A surface that mixes exposed aromatic rings with acidic and basic side chains poses an awkward chemical problem: a binder has to cover the rings without burying charges that then lack a partner. The target offering such a surface here is the addiction module toxin RelE from Phyllobacterium zundukense, and the binder is a 121-residue nanobody. All structures and binding effects described are computed, and none is measured.

Target sequence: MKQLKFLGDSIKRLRDFPAFARQDAGYQLDKVQRGEEPDDYKPMPSISRGVAEIRIWDDSGTYRLIYTAKMPDAVCVLSVFQKKTQTTRAQEIRLA

Starting nanobody: QVQLVESGGGLVQAGGSLRLSCAASGFTFSSYAMRWYRQAPGKEREWVAAIRKSGSNTYYADSVKGRFTISRDNAKNTVYLQMNSLKPEDTAVYYCNVVIPVDEDTADNYWGQGTQVTVSA

In silico complex, binder last:
């Protein structure tokens, strides 16, 4: 099981996530530490080989964790941030 | 058209139990995590529980941990919330929720109409 390292302010940002998003992020990172893939991720070769983005979807918004697991003994979380949530027309229209 | 319909709410005395259901249609139910939220009068809506698509991983707010159990039946497109040891502070409208990604930066956020749970002292 790989060690988990947080760079910069990424751990503070993760702690500020809403409760579900924070718990899901922990679950996804635990999977990566065990050598498994996150449930929803995108490789980010434009940043560097072996870098990927975990994508977390919450009602308050979407959250991203940029990480690398290319080292044999560590998973490094490089950046953590939120993107804007888009509210959908489906809620407005379709309770009818 | 995505549709979520909650049922199973009602009036119950403190210490009692209720089981909520959320029937889902209009999307591939087995591909997405499902969530329960609640909103008490005069309060903001709060997250209660979530279940991953396989049903094997569940998450709970601290206020309900050990009392509530979320489950799903992918063959019936239904998510459940078993609520035990109910307290007056559990009184709220309970909503089921799904978030469906549509592209890299956006997702559709769907809610049911809710079901009322009232717990009397």
């Amino acid at each position: 099981m790989k060690q988990l390292k947080f760079l910069g302010d990424s751990i503070k940002r993760l702690r500020d996530f809403p409760a579900f998003a924070r718990q899901d992020a922990g679950y996804q990172l635990d999977k990566v530490q065990r050598g498994e893939e996150p449930d929803d991720y995108k490789p980010m070769p434009s940043i560097s080989r072996g870098v990927a983005e975990i994508r977390i979807w919450d009602d308050s918004g979407t959250y991203r964790l940029i990480y690398t697991a290319k080292m044999p003994d560590a998973v490094c979380v490089l950046s953590v941030f939120q993107k804007k949530t888009q509210t959908t027309r489906a809620q407005e229209i379709r309770l009818a | 058209q995505v549709q979520l319909v909650e049922s199973g709410g009602g009036l119950v005395q403190a210490g009692g139990s209720l089981r909520l259901s959320c029937a889902a249609s209009g999307f591939t139910f087995s591909s997405y995590a499902m969530r329960w939220y609640r909103q008490a009068p005069g309060k903001e809506r709060e997250w209660v529980a979530a279940i991953r698509k396989s049903g094997s991983n569940t998450y709970y707010a601290d206020s309900v941990k050990g009392r509530f159990t979320i489950s799903r039946d992918n063959a019936k497109n239904t998510v459940y919330l078993q609520m035990n040891s109910l307290k007056p502070e559990d009184t709220a409208v309970y909503y089921c929720n799904v978030v469906i990604p549509v592209d890299e930066d956006t997702a559709d956020n769907y809610w049911g109409q809710g079901t009322q749970v009232t717990v009397s002292a």

Numbering runs sequentially along each chain, without an antibody scheme. Every edit is in the binder, and each mutant is built from and compared with the incumbent, the best design so far.

Good or bad for binding: Y59W in CDR2, with D105Y and A107D in CDR3?

Prediction: Bad, and the starting design remains the incumbent. Neither it nor the mutant can be placed reliably on the target, so there are no trustworthy contacts to explain the decline.

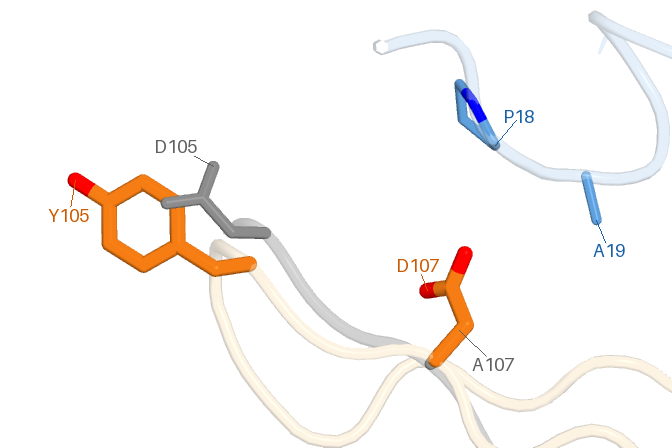
A107D and D105Y near target Pro18 and Ala19, with old side chains in gray, new ones in orange and target residues in blue. Dashes in these pictures mark polar contacts in a single prediction; the text counts only contacts that most of the models share.

Would you keep the R52L mutant or drop it?

Prediction: Keep it; binding improves, and it becomes the incumbent. With arginine at this CDR2 position the binding pose is uncertain, whereas Leu52 settles against target Tyr27. A compact hydrophobic side chain probably suits that exposed ring better than a long, charged one.

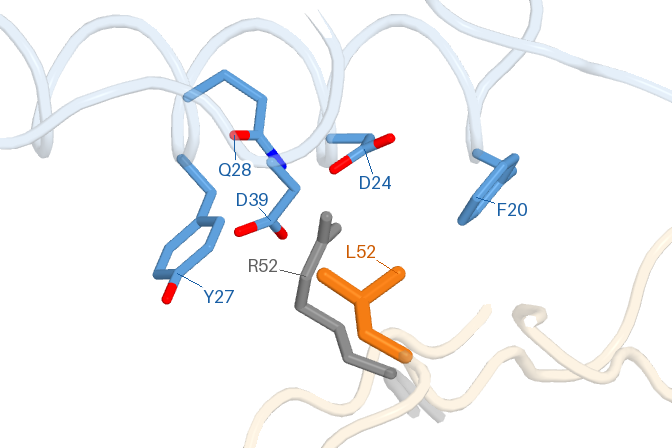
R52L with target Phe20, Asp24, Tyr27, Gln28 and Asp39.

Does V99I, in CDR3, leave the nanobody binding better or worse than the incumbent?

Prediction: Neither; binding looks about equal, so the edit is set aside. Valine only grazes target Trp57, Asp58 and Asp59, while the larger isoleucine rests against Trp57 and Asp58. Binder Tyr37 loses its hydrogen bond to target Asp59, however, and binder Asn109 switches from that residue's backbone to its side chain. The gains and losses may cancel.

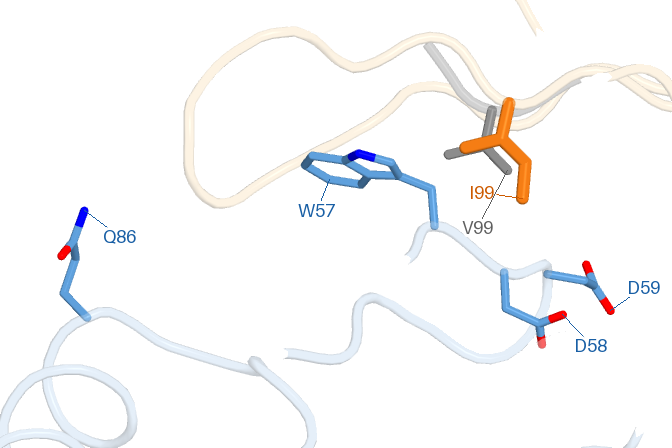
V99I with target Trp57, Asp58, Asp59 and Gln86.

Are G55D in CDR2, plus P101K and E104D in CDR3, expected to enhance or reduce affinity?

Prediction: Neither, and the incumbent stays. Lys101 keeps proline's contact with target Trp57 and adds a salt bridge to target Asp40, though it approaches the like-charged target Arg55. Asp104 retains glutamate's salt bridge to target Lys42, adds one to Arg55 and no longer crowds target Glu53. Position 55 of the binder finds no lasting partner, and binder Tyr59 loses contact with target Phe20 and Asp24, which may offset the better charge pairing.

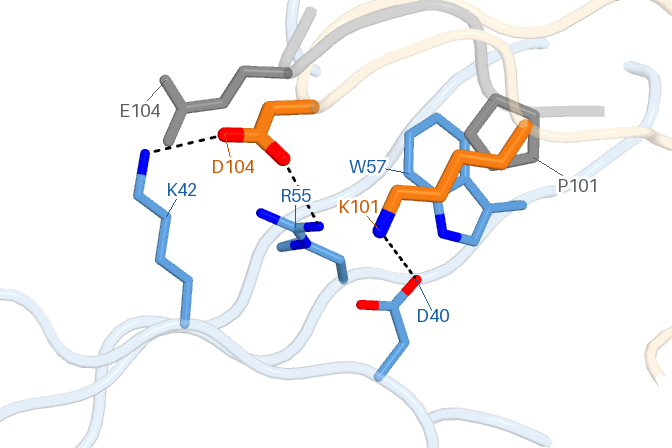
E104D and P101K with target Asp40, Lys42, Arg55 and Trp57.

Does K53A in CDR2, together with V99I, P101K and E104D, give better affinity than the incumbent has?

Prediction: Yes, far better affinity, and all four edits carry forward. Ile99 lies against target Trp57 and Asp58, Lys101 pairs with target Asp40, and Asp104 bridges target Lys42 and Arg55. Ala53 gives up lysine's glancing contact with target Asp39, and this time binder Tyr59 keeps its contacts. The CDR3 edits have not helped in earlier mutants, but K53A is never tested alone, so the credit belongs to the combination.

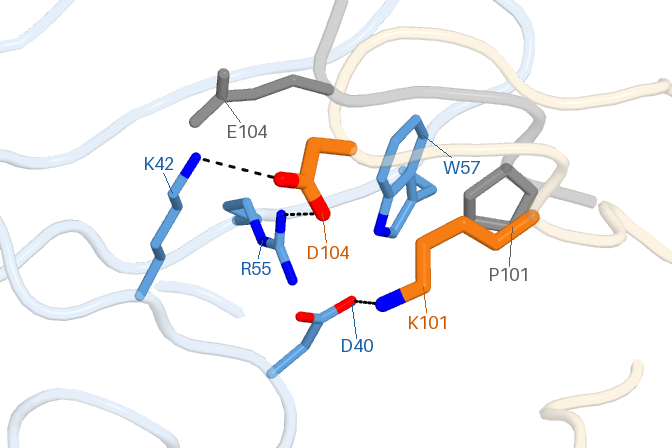
E104D and P101K beside target Asp40, Lys42, Arg55 and Trp57.

Is the A107P mutant a stronger binder?

Prediction: No, it is a far weaker binder and is discarded. Ala107 in CDR3 sits against target Trp57 and forms a backbone hydrogen bond with target Thr87. Proline touches target Trp57 and Thr62, but that bond disappears, the pose shifts, and binder Asn109 loses its hydrogen bond to target Asp59. Proline's rigid ring and missing amide hydrogen probably disturb the loop's fit.

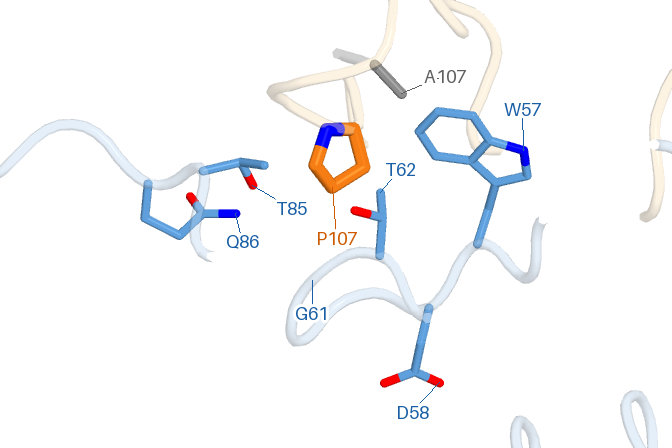
A107P with target Trp57, Asp58, Gly61, Thr62, Thr85 and Gln86.

Good or bad for binding: G55D on its own?

Prediction: Good, and this is the new incumbent. Where glycine makes no lasting contact, aspartate leans on target Tyr27 and hydrogen-bonds to it, while neighboring binder Ser54 gains a hydrogen bond to target Asp39. The same aspartate finds no partner in the earlier three-edit mutant, so its value seems to depend on the surrounding residues.

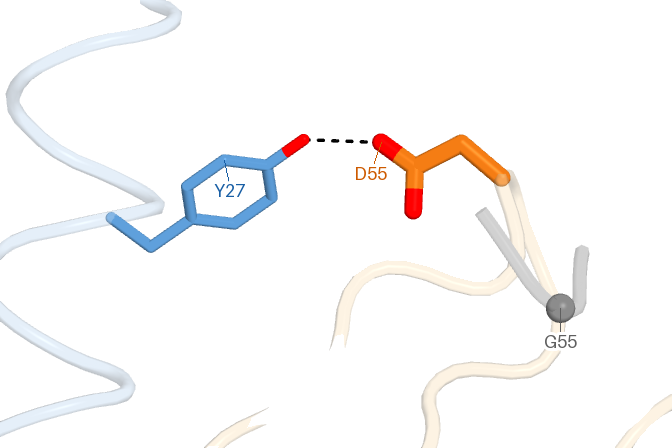
G55D with target Tyr27.

Would you keep or drop a mutant carrying Y32D, D55S, T106E and A107G?

Prediction: Drop it; binding suffers. Ser55 loses aspartate's hold on target Tyr27, and the bond from binder Ser54 to target Asp39 goes too. In CDR3, Glu106 and Gly107 only skim target Trp57 and Thr87, while position 32 in CDR1 stays out of contact. Losing Asp55 is a plausible cause, though it is not isolated.

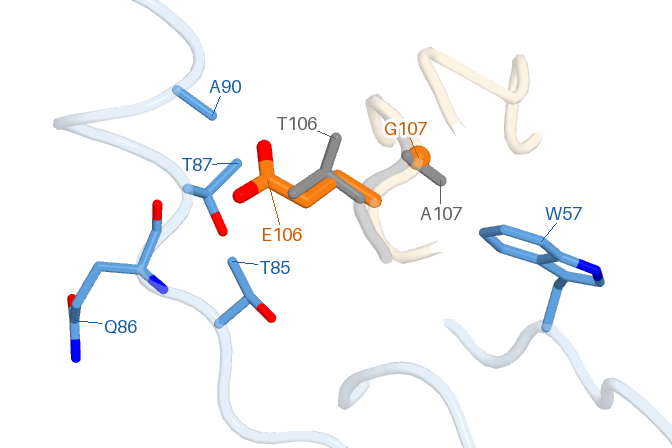
T106E and A107G with target Trp57, Thr85, Gln86, Thr87 and Ala90.

Tell me whether S56G leaves binding better or worse than the incumbent's.

Prediction: Neither; binding looks about equal, and serine stays. Neither residue holds a contact with the target, so this CDR2 side chain appears to contribute little.

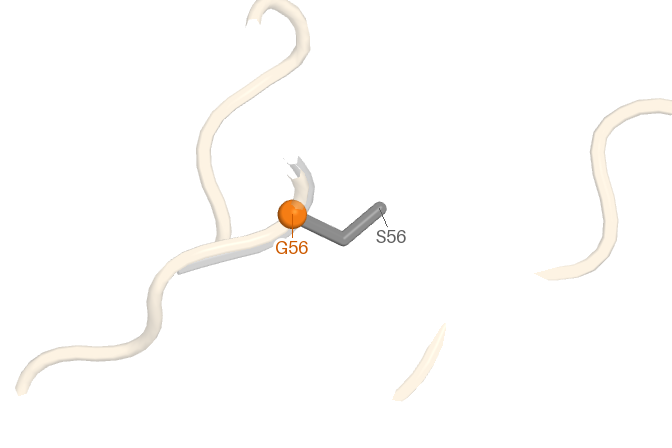
S56G, with no target residue close enough to draw.

Is the combination of L52F, I99K and A107F expected to be affinity-enhancing or affinity-reducing?

Prediction: Sharply reducing, so it is rejected. In the incumbent, Leu52 meets target Tyr27, and Ile99 and Ala107 meet target Trp57. The mutant has no dependable pose. Added bulk or a buried charge could spoil those nonpolar contacts, but the three edits cannot be judged separately.

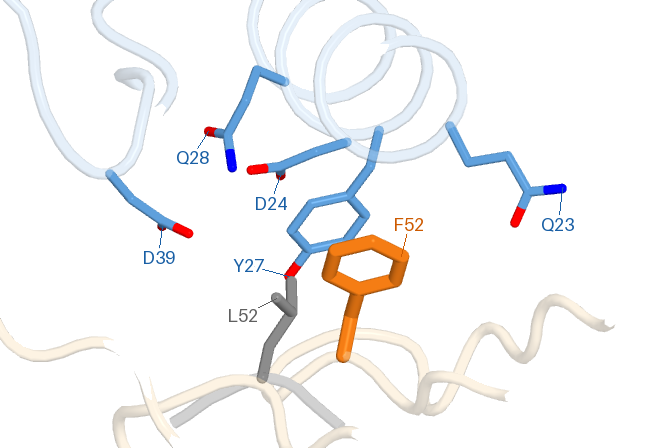
L52F with target Gln23, Asp24, Tyr27, Gln28 and Asp39.

Does Y32N give this binder better affinity than the incumbent has?

Prediction: No, about equal affinity, and the edit is not retained. Neither tyrosine nor asparagine engages the target from this CDR1 position, so removing the ring apparently costs nothing at the interface.

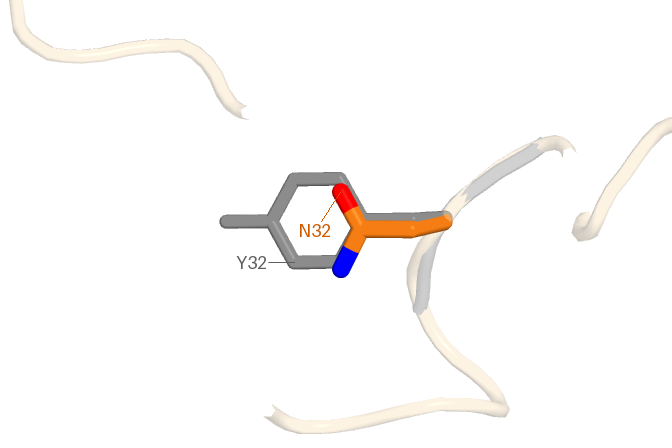
Y32N, with no target residue near enough to show.

Is the mutant with Y32N, A33N, A53S and N57S a stronger binder?

Prediction: No, it binds about as well, and the incumbent holds. Binder positions 32, 33 and 53 make no lasting contact before or after. Ser57 in CDR2 keeps asparagine's contact with target Tyr27 and adds a hydrogen bond to it. An exposed bond like this may merely replace one to water.

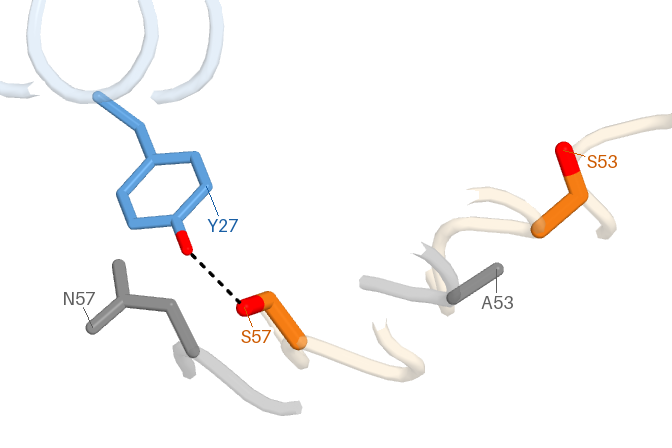
N57S and A53S with target Tyr27.

Good or bad for binding: A33S, S54D, D55G and A107G together?

Prediction: Bad, so none is kept. Gly55 gives up the contact with target Tyr27, and Asp54 loses serine's hydrogen bond to target Asp39, whose negative charge it now shares. Gly107 only brushes target Trp57 and its surroundings, and Ser33 remains unengaged. The CDR2 losses offer the simplest explanation.

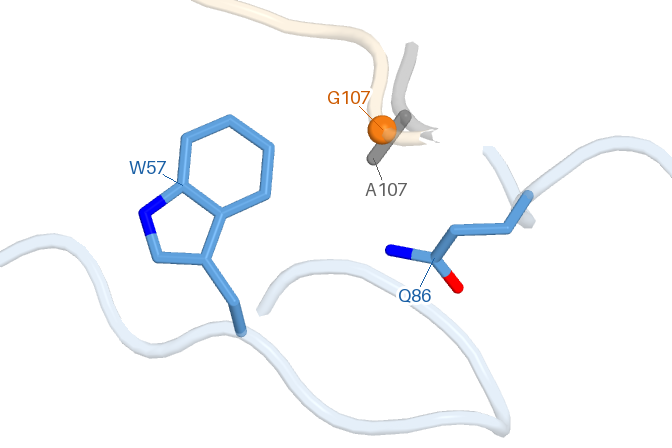
A107G with target Trp57 and Gln86.

Would you keep the S54T mutant or drop it?

Prediction: Either way; binding doesn't shift, and serine remains. Threonine preserves the hydrogen bond to target Asp39 and adds some packing against it. The hydroxyl common to both residues seems more relevant than the extra methyl group.

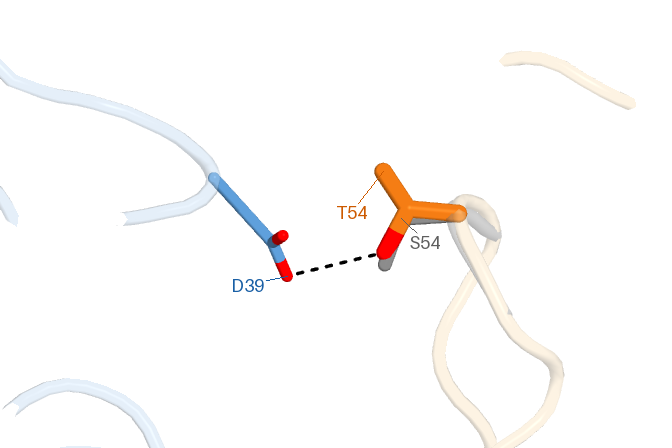
S54T with target Asp39.

Do A33N and R35H in CDR1, with N57A in CDR2, leave binding better or worse than the incumbent's?

Prediction: Better, and the mutant takes over as incumbent. His35 stays against target Phe20, though it lacks arginine's hydrogen bond to the backbone of target Trp57. Asn33 comes just within reach of Phe20, Ala57 still touches target Tyr27, and binder Trp47 loses contact with target Gln23. The contacts alone do not explain the gain. Less charge and polarity beside the target's rings may make them easier to bury, but no single edit can claim the credit.

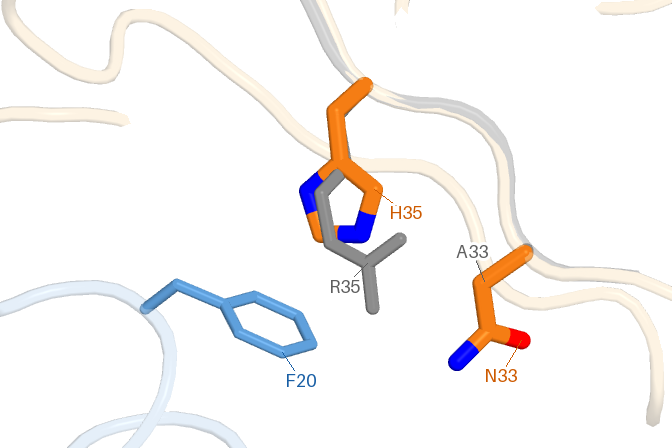
R35H and A33N with target Phe20.

Are Y59E, K101R and D108P together expected to enhance or reduce affinity?

Prediction: They are expected to reduce it greatly, and the incumbent stands. Binder Tyr59 spans target Phe20, Gln23, Asp24 and Tyr27, and Lys101 pairs with target Asp40, while Asp108 has no regular partner. After the edits, no pose can be trusted. Replacing a broad ring with a negative charge beside Asp24 is a likely culprit, although the arginine or the loop-stiffening proline could also contribute.

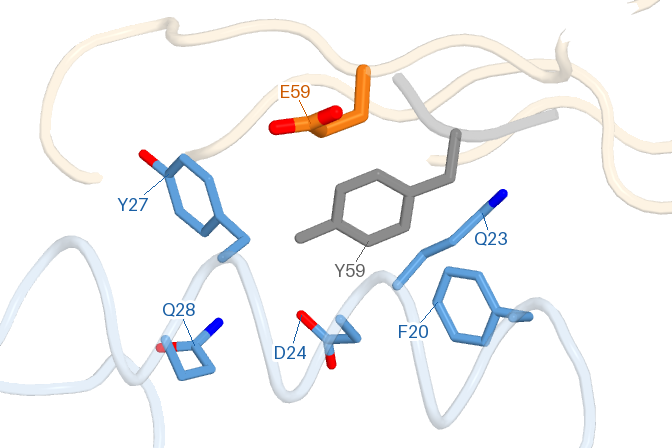
Y59E with target Phe20, Gln23, Asp24, Tyr27 and Gln28.

Does Y59F give better affinity than the incumbent has?

Prediction: No, about equal affinity, so tyrosine stays. Phenylalanine covers the same stretch of target helix without the hydrogen bond to target Asp24, and binder Leu52 gains contact with target Phe20. The ring appears to matter more than its hydroxyl.

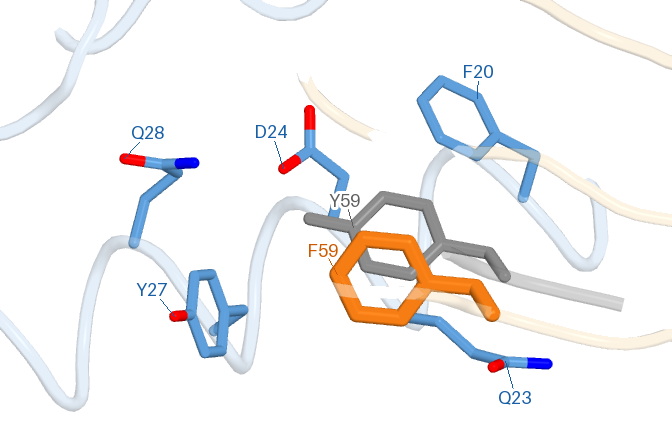
Y59F with target Phe20, Gln23, Asp24, Tyr27 and Gln28.

Is the D108T mutant a stronger binder?

Prediction: No, it binds about as well and is not adopted. Neither side chain makes lasting contact from this CDR3 position, and the extra packing of binder Asn109 against target Asp59 brings no evident benefit.

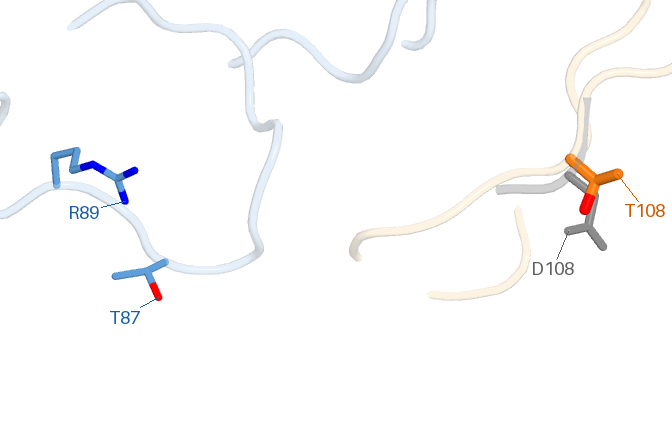
D108T with target Thr87 and Arg89.

Good or bad for binding: A107G alone?

Prediction: Neither good nor bad, and alanine is retained. Without the methyl group, contact with target Trp57 becomes faint, at no apparent cost. This suggests that the two earlier mutants containing A107G suffer from their other edits, of which the loss of Asp55 is common to both.

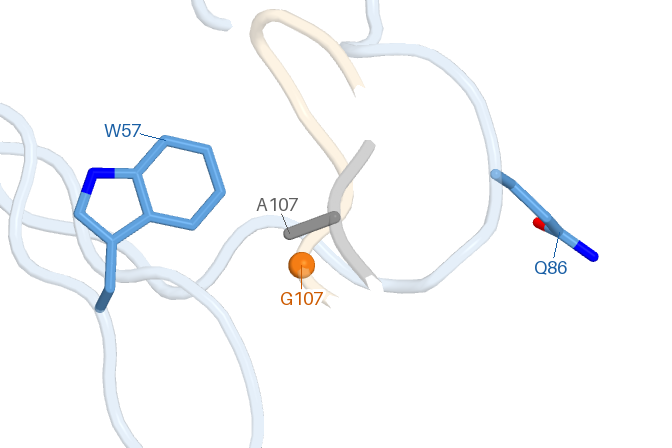
A107G beside target Trp57 and Gln86.

The best design overall carries A33N, R35H, R52L, K53A, G55D, N57A, V99I, P101K and E104D. It is predicted to bind far better than the starting nanobody, with a confidently modelled interface.

Final sequence: QVQLVESGGGLVQAGGSLRLSCAASGFTFSSYNMHWYRQAPGKEREWVAAILASDSATYYADSVKGRFTISRDNAKNTVYLQMNSLKPEDTAVYYCNVIIKVDDDTADNYWGQGTQVTVSA

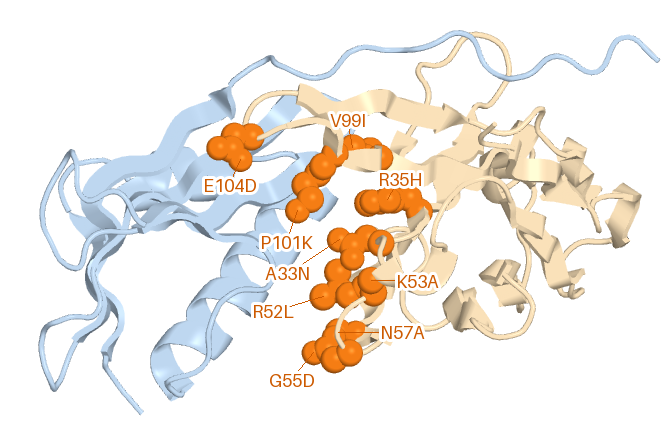
The whole final complex, with the target in pale blue, the binder in pale orange and side chains that differ from the start as orange spheres.

What does this target want from a binder?

On its helical face, the predictions favor an aromatic ring at binder position 59, either tyrosine or phenylalanine, and a medium-sized hydrophobic residue such as Leu52 against target Tyr27. Binder His35, Trp47 and Ala50 cover target Phe20, and Ala57 adds to the cover on Tyr27. At the edge, Asp55 hydrogen-bonds to target Tyr27, and serine or threonine at 54 offers a hydroxyl to target Asp39.

On the strands, they favor nonpolar cover for target Trp57 combined with matched charges. Binder Ile99 and the stem of Lys101 supply the cover, with a small alanine or glycine at 107. Lys101 pairs with target Asp40, Asp104 with target Lys42 and Arg55, and Asp105 with target Arg64 and Lys83. Binder Tyr37, Asn109 and Trp111 gather around target Asp59. The edits at 99, 101 and 104 pay off only as part of a set that includes K53A.

The predictions argue against arginine at binder position 52, proline at 107 and giving up Asp55. With less certainty, since these appear only in combinations, they also disfavor acids at 54 or 59, lysine at 99 and phenylalanine at 52 or 107. The single edits tried at 32, 56 and 108, which make no lasting contact, leave predicted binding about the same.